The binder covers a surface of strands and loops on a nitroreductase family deazaflavin-dependent oxidoreductase from Actinomycetota. Tryptophans and other nonpolar side chains lie there among arginines and acidic residues.

Target sequence: MHQSGVSGDGAAWPAEALDAPFAYLTTTGRVSGRPHRIEIWFALDGQRVFLMSGGRDRSDWVKNLMVTPEATVEIAGVRRSGRAVVVGTESPDDALARRLLVSKYQRRDELRDWGVRSLPVVIEVG

Starting minibinder, 85 residues: MRASRRARRRVVARARRRLRRRAAEGESPDDVPRVLAAFEKRADRVAAGRDPEDAFAIFLQEGGGDIDEETRRYLRELFRELARQ

Folding the sequences together gives this model.
């Protein structure tokens, strides 16, 4: 029996994921080795999941990813595994991350500082 | 005005105590000053009249992203309390 349409083959997120208010990111604790699940703002670019850390590389979730870049992301009830990449300032993904996240979560002028100073991270799901 | 400053100091002290307790149980005990600074920044915005729900949401992205649900609920209520002053 062949499985047609197996979930995850196209690695696509369902349509309702685009406007979901949160992703749930599970990282591996760098000290404990245990899974750590957090609720976080996100934006999609195709299959890629853009995140931003206001604490930059001092946030626990970024520190965890710098030790173990494999992570799980759940959006709109759909769970995908991926690998985290910290976005460099010279990458076109840097400007893209800031644009996507600020536009999605707009809070009048309250996101200007966060949108400029945060460290973007992309989860490449696959 | 004066009540607002006193309320701000009170909620910041309560946030500090809660964050220190969580840090003693977690992987990032040294993050309390950074996360507290983010809380203080958004508390200033609430004291200036900004929506406490927006302040809380932004606080989570600026420094509170790893906080457990119980602690998030507690800190969210502190913003709400401050807004009512």

All structures here are computed, and the effect of each mutation is inferred from those predictions rather than measured.

Predicted affinity for the binder variant p.Ile58Phe/p.Asp66Thr falls sharply. In the starting design, Ile58 on helix 3 rests against target Arg107 and Leu111, while loop residue Asp66 hydrogen-bonds to the backbone of target Asp60 and Trp61. The variant cannot be placed reliably, so crowding by the ring and loss of those bonds are only possible explanations. The starting design remains the baseline.

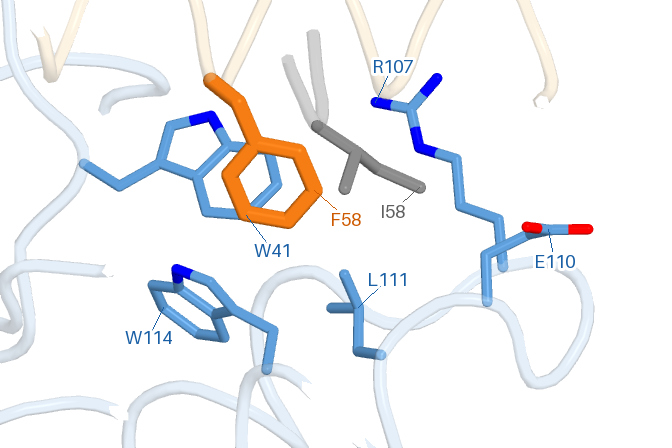
Binder p.Ile58Phe near target Trp41, Arg107 and Leu111, with the old side chain gray, the new one orange and target residues blue. Here and below, any dashes link polar atoms that lie close in one sampled model; the text counts only contacts that most of the models share.

If p.Gly26Phe/p.Asp54Tyr is introduced, binding is expected to improve. On helix 3, Asp54 forms a salt bridge with target Arg107. Tyr54 instead lies against target Trp41, Arg107 and Glu110 and hydrogen-bonds to the backbone of Tyr105 and Arg107. Binder Phe26 only grazes target Asp60, but its loop neighbor Glu27 gains bonds to the backbone of target Arg30 and Val31. Either mutation may help offset the salt bridges lost elsewhere, and both enter the baseline.

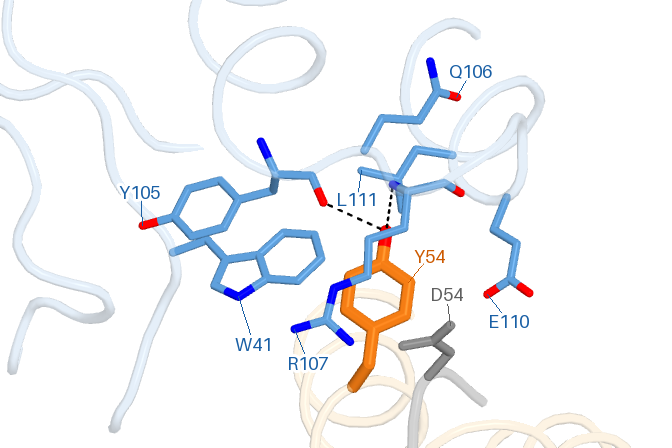
Binder p.Asp54Tyr among target Trp41, Tyr105, Arg107 and Glu110.

With p.Phe26Thr/p.Arg42Tyr, the binder is predicted to bind less tightly. Thr26 gains a hydrogen bond to target Asp60, while Tyr42 on helix 2 gives up the arginine's faint contact with target Glu110. Binder Ile58 and Arg72 also lose their packing against target Trp41 and Glu39, respectively, which may outweigh the new bond. Neither mutation is kept.

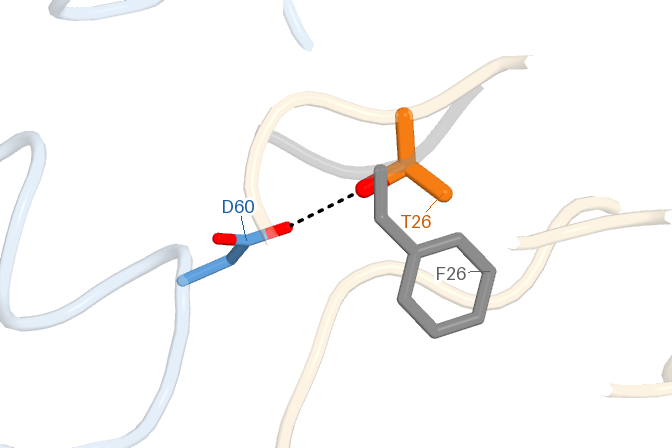
Binder p.Phe26Thr beside target Asp60.

Grafting p.Tyr54Trp/p.Asp66Lys onto the baseline greatly loosens its predicted grip, and no dependable arrangement of the complex emerges. Tryptophan is bulkier than Tyr54 and lacks its hydroxyl, while lysine cannot accept hydrogen bonds as the Asp66 side chain can. Either could disrupt bonding to the target backbone. The baseline stands.

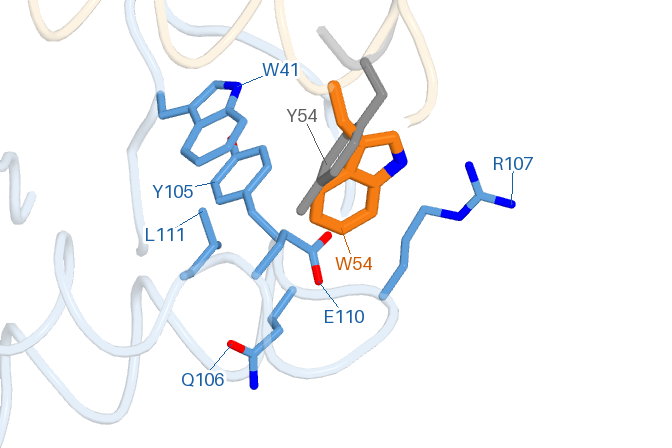
Binder p.Tyr54Trp with target Trp41, Tyr105, Arg107 and Glu110.

Predicted affinity for p.Glu27Ser/p.Gln61Leu drops steeply. In the baseline, binder Glu27 hydrogen-bonds to the target backbone from Arg30 to Ser32 and to the side chains of Ser32 and His36. Binder Gln61, on helix 3, nestles against target Trp41 and Trp114 and bonds to the Trp41 backbone. The variant's position is too uncertain to give new contacts, but serine probably lacks the reach, and leucine has no polar tip. The pair is dropped.

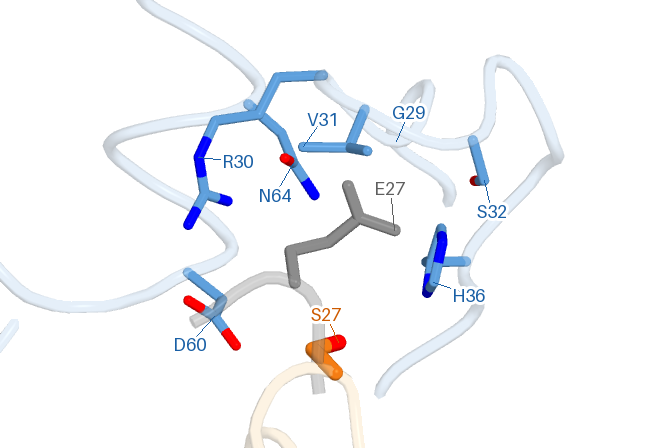
Binder p.Glu27Ser with target Arg30, Val31, Ser32 and His36.

If p.Asp51Tyr/p.Gln61Leu is introduced, binding is expected to be severely compromised. Loop residue Asp51 trades its salt bridge with target Arg107 for a glancing tyrosine contact. Leu61 still touches target Trp41 and Trp114 and keeps its backbone bond to Gly54, but the hydrogen bonds with both tryptophans disappear. Both designs containing Leu61 fare badly, suggesting that packing cannot replace the glutamine's bonding, although neither isolates it. The baseline is unchanged.

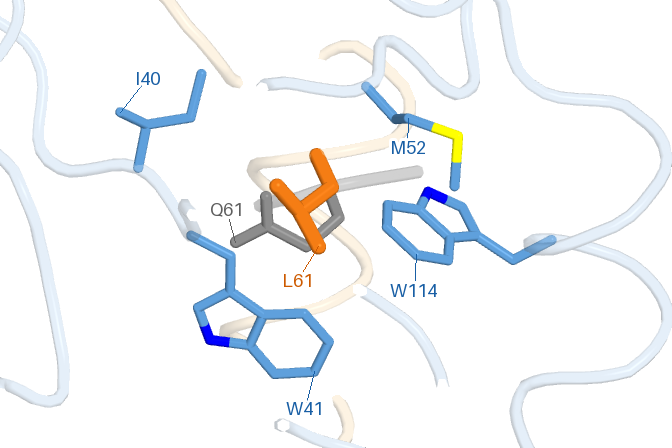
Binder p.Gln61Leu with target Ile40, Trp41, Met52 and Trp114.

With p.Gly65Phe/p.Asp66Arg, the modelled binder appears to hold the target less tightly. Phe65 makes only the marginal contact with target Ile38 that glycine does. Arg66 leans on target His36 and Ile38, abandoning the aspartate's bonds to the backbone of Asp60 and Trp61. Those bonds may be worth more than relief from the nearby negative charge of target Asp60. Neither mutation goes forward.

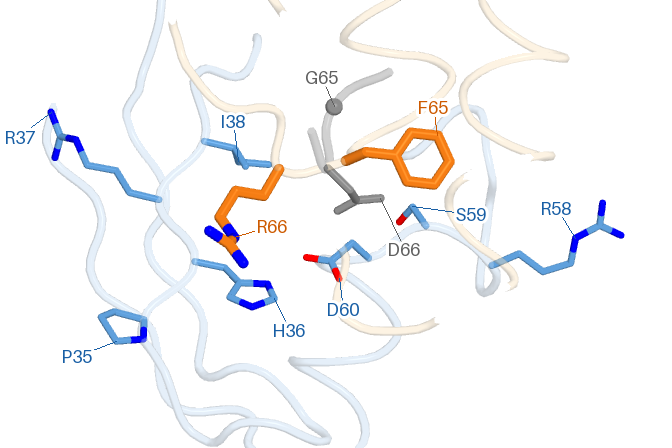
Binder p.Gly65Phe/p.Asp66Arg near target His36, Ile38 and Asp60.

Grafting p.Glu25Asp/p.Glu27Asn onto the baseline weakens its computed grip. Asp25, on helix 1, loses the backbone hydrogen bond to target Arg34. Asn27 bonds only to target Asp60, leaving behind the glutamate's network with Arg30, Val31, Ser32 and His36. A shorter, neutral side chain seems poorly suited to that site, though both mutations may contribute. The baseline keeps its glutamates.

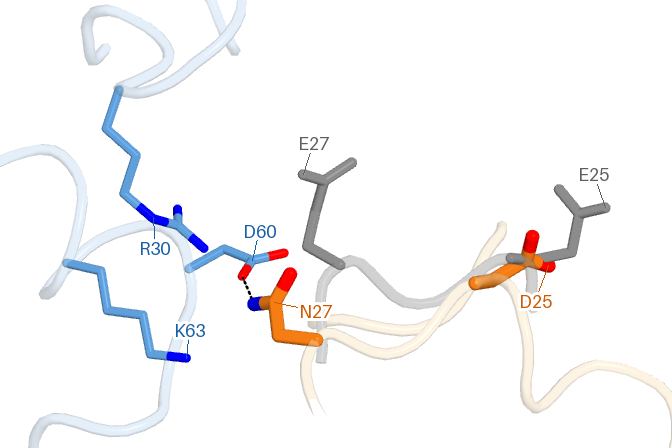
Binder p.Glu25Asp/p.Glu27Asn with target Arg30, Asp60 and Lys63, the old binder laid onto the new pose.

Predicted affinity for p.Arg42Leu/p.Ala57Gly stays about the same. Leu42 has no lasting target contact, and removing the Ala57 methyl on helix 3 thins the contact with target Trp41. Meanwhile binder Tyr54 and Leu60 settle against target Tyr105 and Phe22, respectively, and binder Glu62 pairs with target Arg117. Gains and losses may cancel, and the baseline is retained.

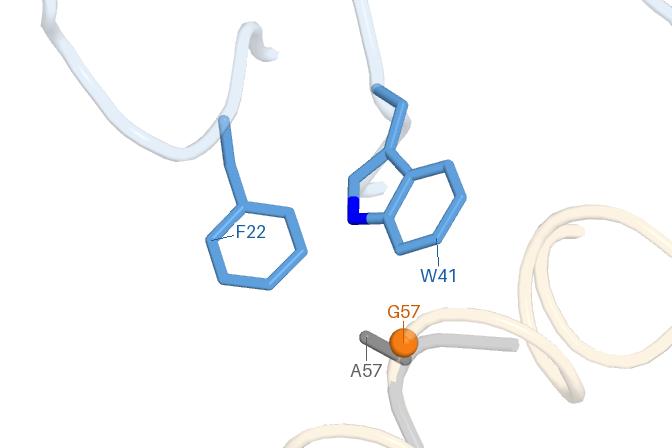
Binder p.Ala57Gly beside target Phe22 and Trp41.

If p.Ile58Val/p.Gly65Ala is introduced, binding is predicted to improve. The smaller Val58 preserves the isoleucine's packing against target Trp41 and Leu111. Ala65 brushes target Trp61 as well as Ile38, and binder Asp66 now rests against that tryptophan. Alanine may also steady the loop by restricting its backbone, but the contact changes are modest and do not show which mutation matters. Both join the baseline.

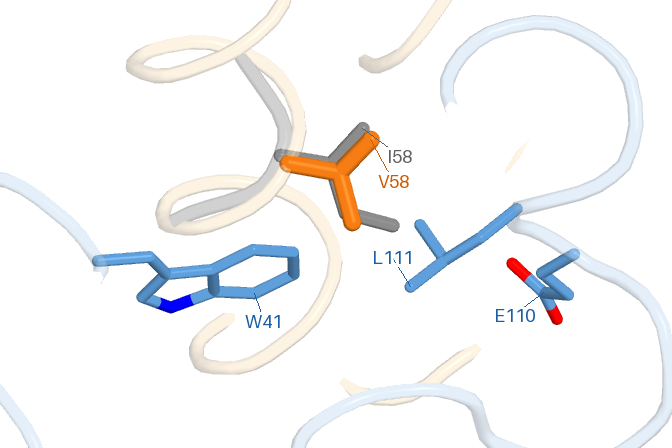
Binder p.Ile58Val with target Trp41, Glu110 and Leu111.

With p.Arg42Tyr/p.Val58Ala, the binder is expected to bind less tightly. Tyr42 again finds no stable partner. Ala58 loses target Leu111 and scarcely reaches Trp41, and the backbone bond from binder Gln61 to target Trp114 goes too. Alanine is plausibly too small for this nonpolar patch, although Tyr42 appears only in designs that fare worse and may share the blame. Both are set aside.

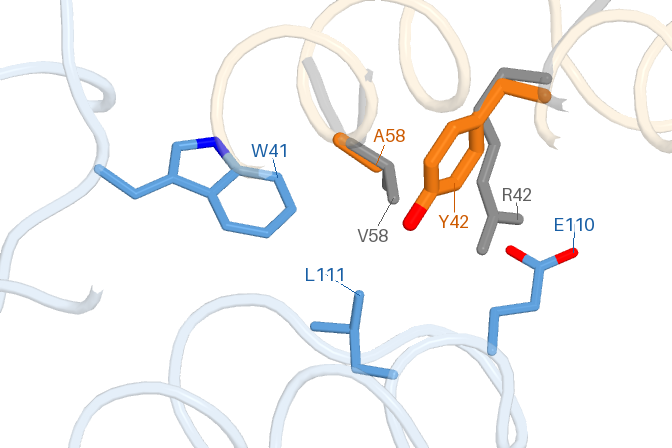
Binder p.Arg42Tyr/p.Val58Ala with target Trp41, Glu110 and Leu111.

Adding p.Phe26Leu/p.Glu62Asp to the baseline loosens its predicted hold. Leu26 loses the light touch on target Asp60. On helix 3, Asp62 exchanges faint contacts with target Gly54, Gly55 and Trp114 for a salt bridge with Arg117. Elsewhere, binder Glu25 loses a salt bridge with target Arg34, and binder Ala57 parts from target Phe22. These mixed changes do not clearly explain the result, and the baseline stays.

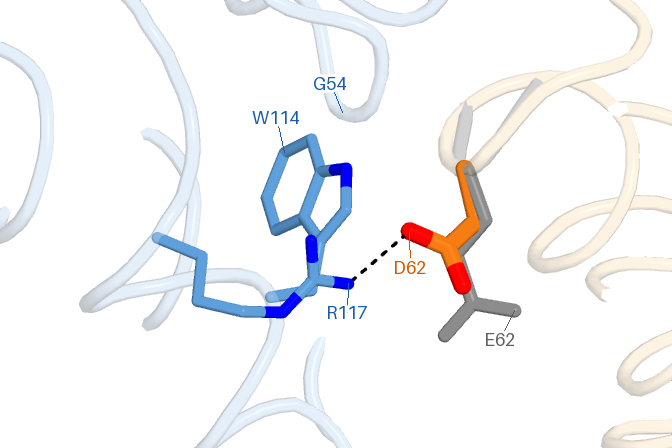
Binder p.Glu62Asp near target Gly54, Trp114 and Arg117.

Predicted affinity for p.Asp31Asn/p.Arg34Glu goes up. Both positions lie on helix 2, facing target Arg58. Binder Arg34 lies against that arginine, whereas Glu34 forms a salt bridge with it, and Asn31 turns a marginal contact into a hydrogen bond to its backbone. Opposite charge and an amide donor plausibly suit this loop, though their separate contributions are unknown. The pair is carried forward.

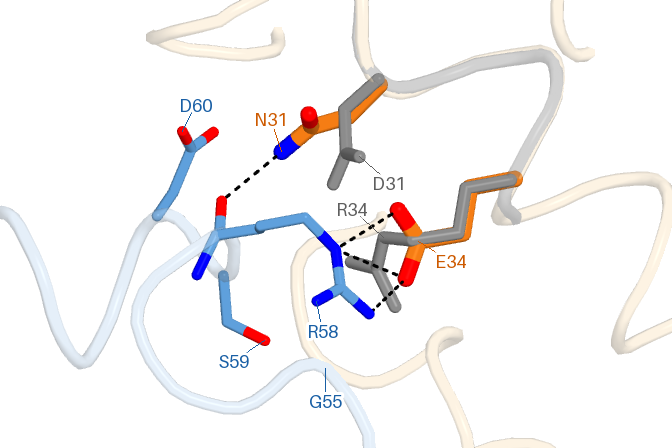
Binder p.Asp31Asn/p.Arg34Glu with target Gly55, Arg58, Ser59 and Asp60.

If p.Ala24Ile/p.Leu60Met is introduced, binding is expected to suffer. Ile24 on helix 1 loses the alanine's slight contact with target Arg34, and Met60 on helix 3 only skims target Glu39, where leucine sits snugly. Binder Ala57 and Val58 also come away from target Phe22 and Trp41, respectively, suggesting that helix 3 is less well seated. Neither mutation is adopted.

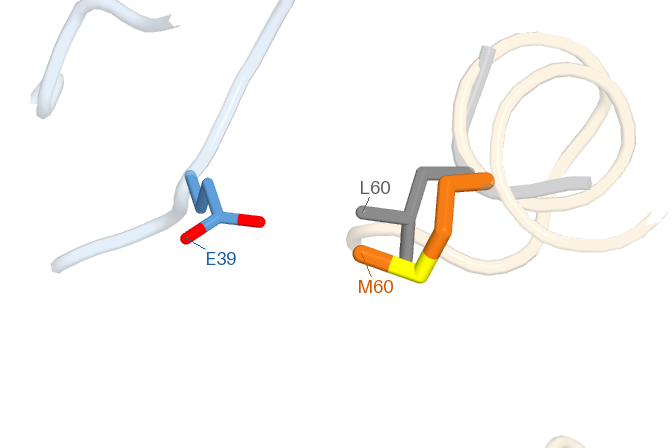
Binder p.Leu60Met beside target Glu39.

With p.Phe26His/p.Leu60Ala, the binder is predicted to bind far less tightly. Neither new residue maintains a target contact, so the packing against target Glu39 and the light touch on Asp60 vanish. Binder Glu27 also loses contact with target Asp60 and its packing against Ser32. Phe26 may help position that loop, but shortening Leu60 could matter as much. The baseline holds.

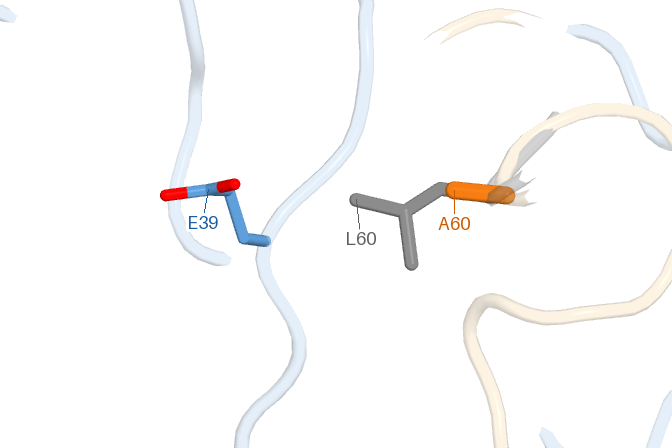
Binder p.Leu60Ala beside target Glu39.

Grafting p.Tyr54Glu/p.Ala65Tyr onto the baseline greatly weakens its modelled grip. Glu54 forms a salt bridge with target Arg108, but sits near the negative Glu110 and forfeits the tyrosine's packing and hydrogen bonds. Tyr65 grazes target Asp60 instead of Ile38 and Trp61, and binder Glu27 loses its hold on that aspartate. Losing the ring on helix 3 and adding bulk to the loop could both be costly. Neither is kept.

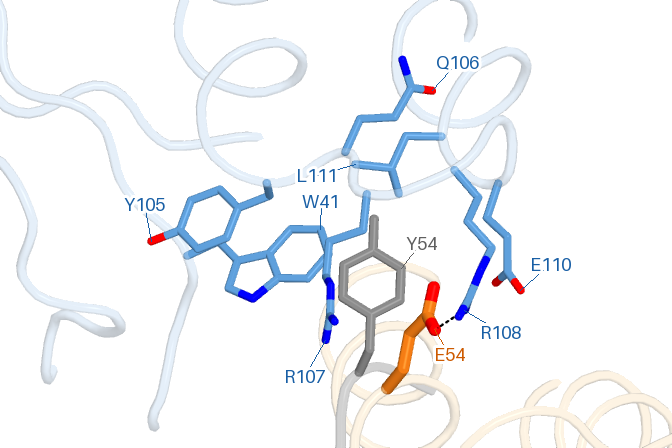
Binder p.Tyr54Glu among target Trp41, Arg107, Arg108 and Glu110.

The best design overall is p.Gly26Phe/p.Asp31Asn/p.Arg34Glu/p.Asp54Tyr/p.Ile58Val/p.Gly65Ala. Its predicted binding is far better than that of the starting design, and its interface is modelled with confidence.

Final sequence: MRASRRARRRVVARARRRLRRRAAEFESPDNVPEVLAAFEKRADRVAAGRDPEYAFAVFLQEGGADIDEETRRYLRELFRELARQ

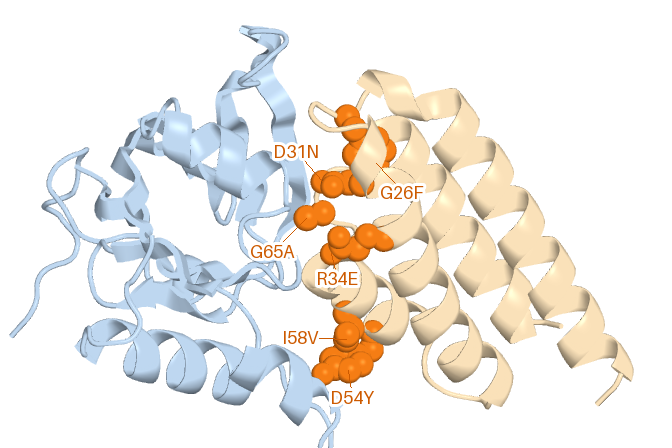
The whole final complex, with the target pale blue, the binder pale orange and side chains that differ from the start as orange spheres.

The predictions favor a binder that seats helix 3 against target Trp41 and hydrogen-bonds to the surrounding backbone, though each preference is inferred from paired mutations. On that helix they favor tyrosine at 54 and glutamine at 61, which combine packing with hydrogen bonding, along with a compact branched residue such as valine at 58 and leucine at 60. In the binder's loops they favor glutamate at 27 to reach target Arg30 through Ser32, aspartate at 66 for the backbone of target Asp60 and Trp61, a small residue at 65, and phenylalanine at 26, despite its scant contact.

Around this core, the predictions favor complementary polar groups: binder Asn31 and Glu34 facing target Arg58, binder Glu25 and Asp51 facing target Arg34 and Arg107, and binder arginines facing target Glu39 and Glu110. They argue against shortening binder Glu27, a positive charge at 66, leucine at 61, tryptophan or glutamate at 54, rings at 58 or 65, and alanine at 58 or 60. Designs that gain a salt bridge or a packing contact while giving up the established hydrogen bonds to the target backbone are predicted to bind more weakly.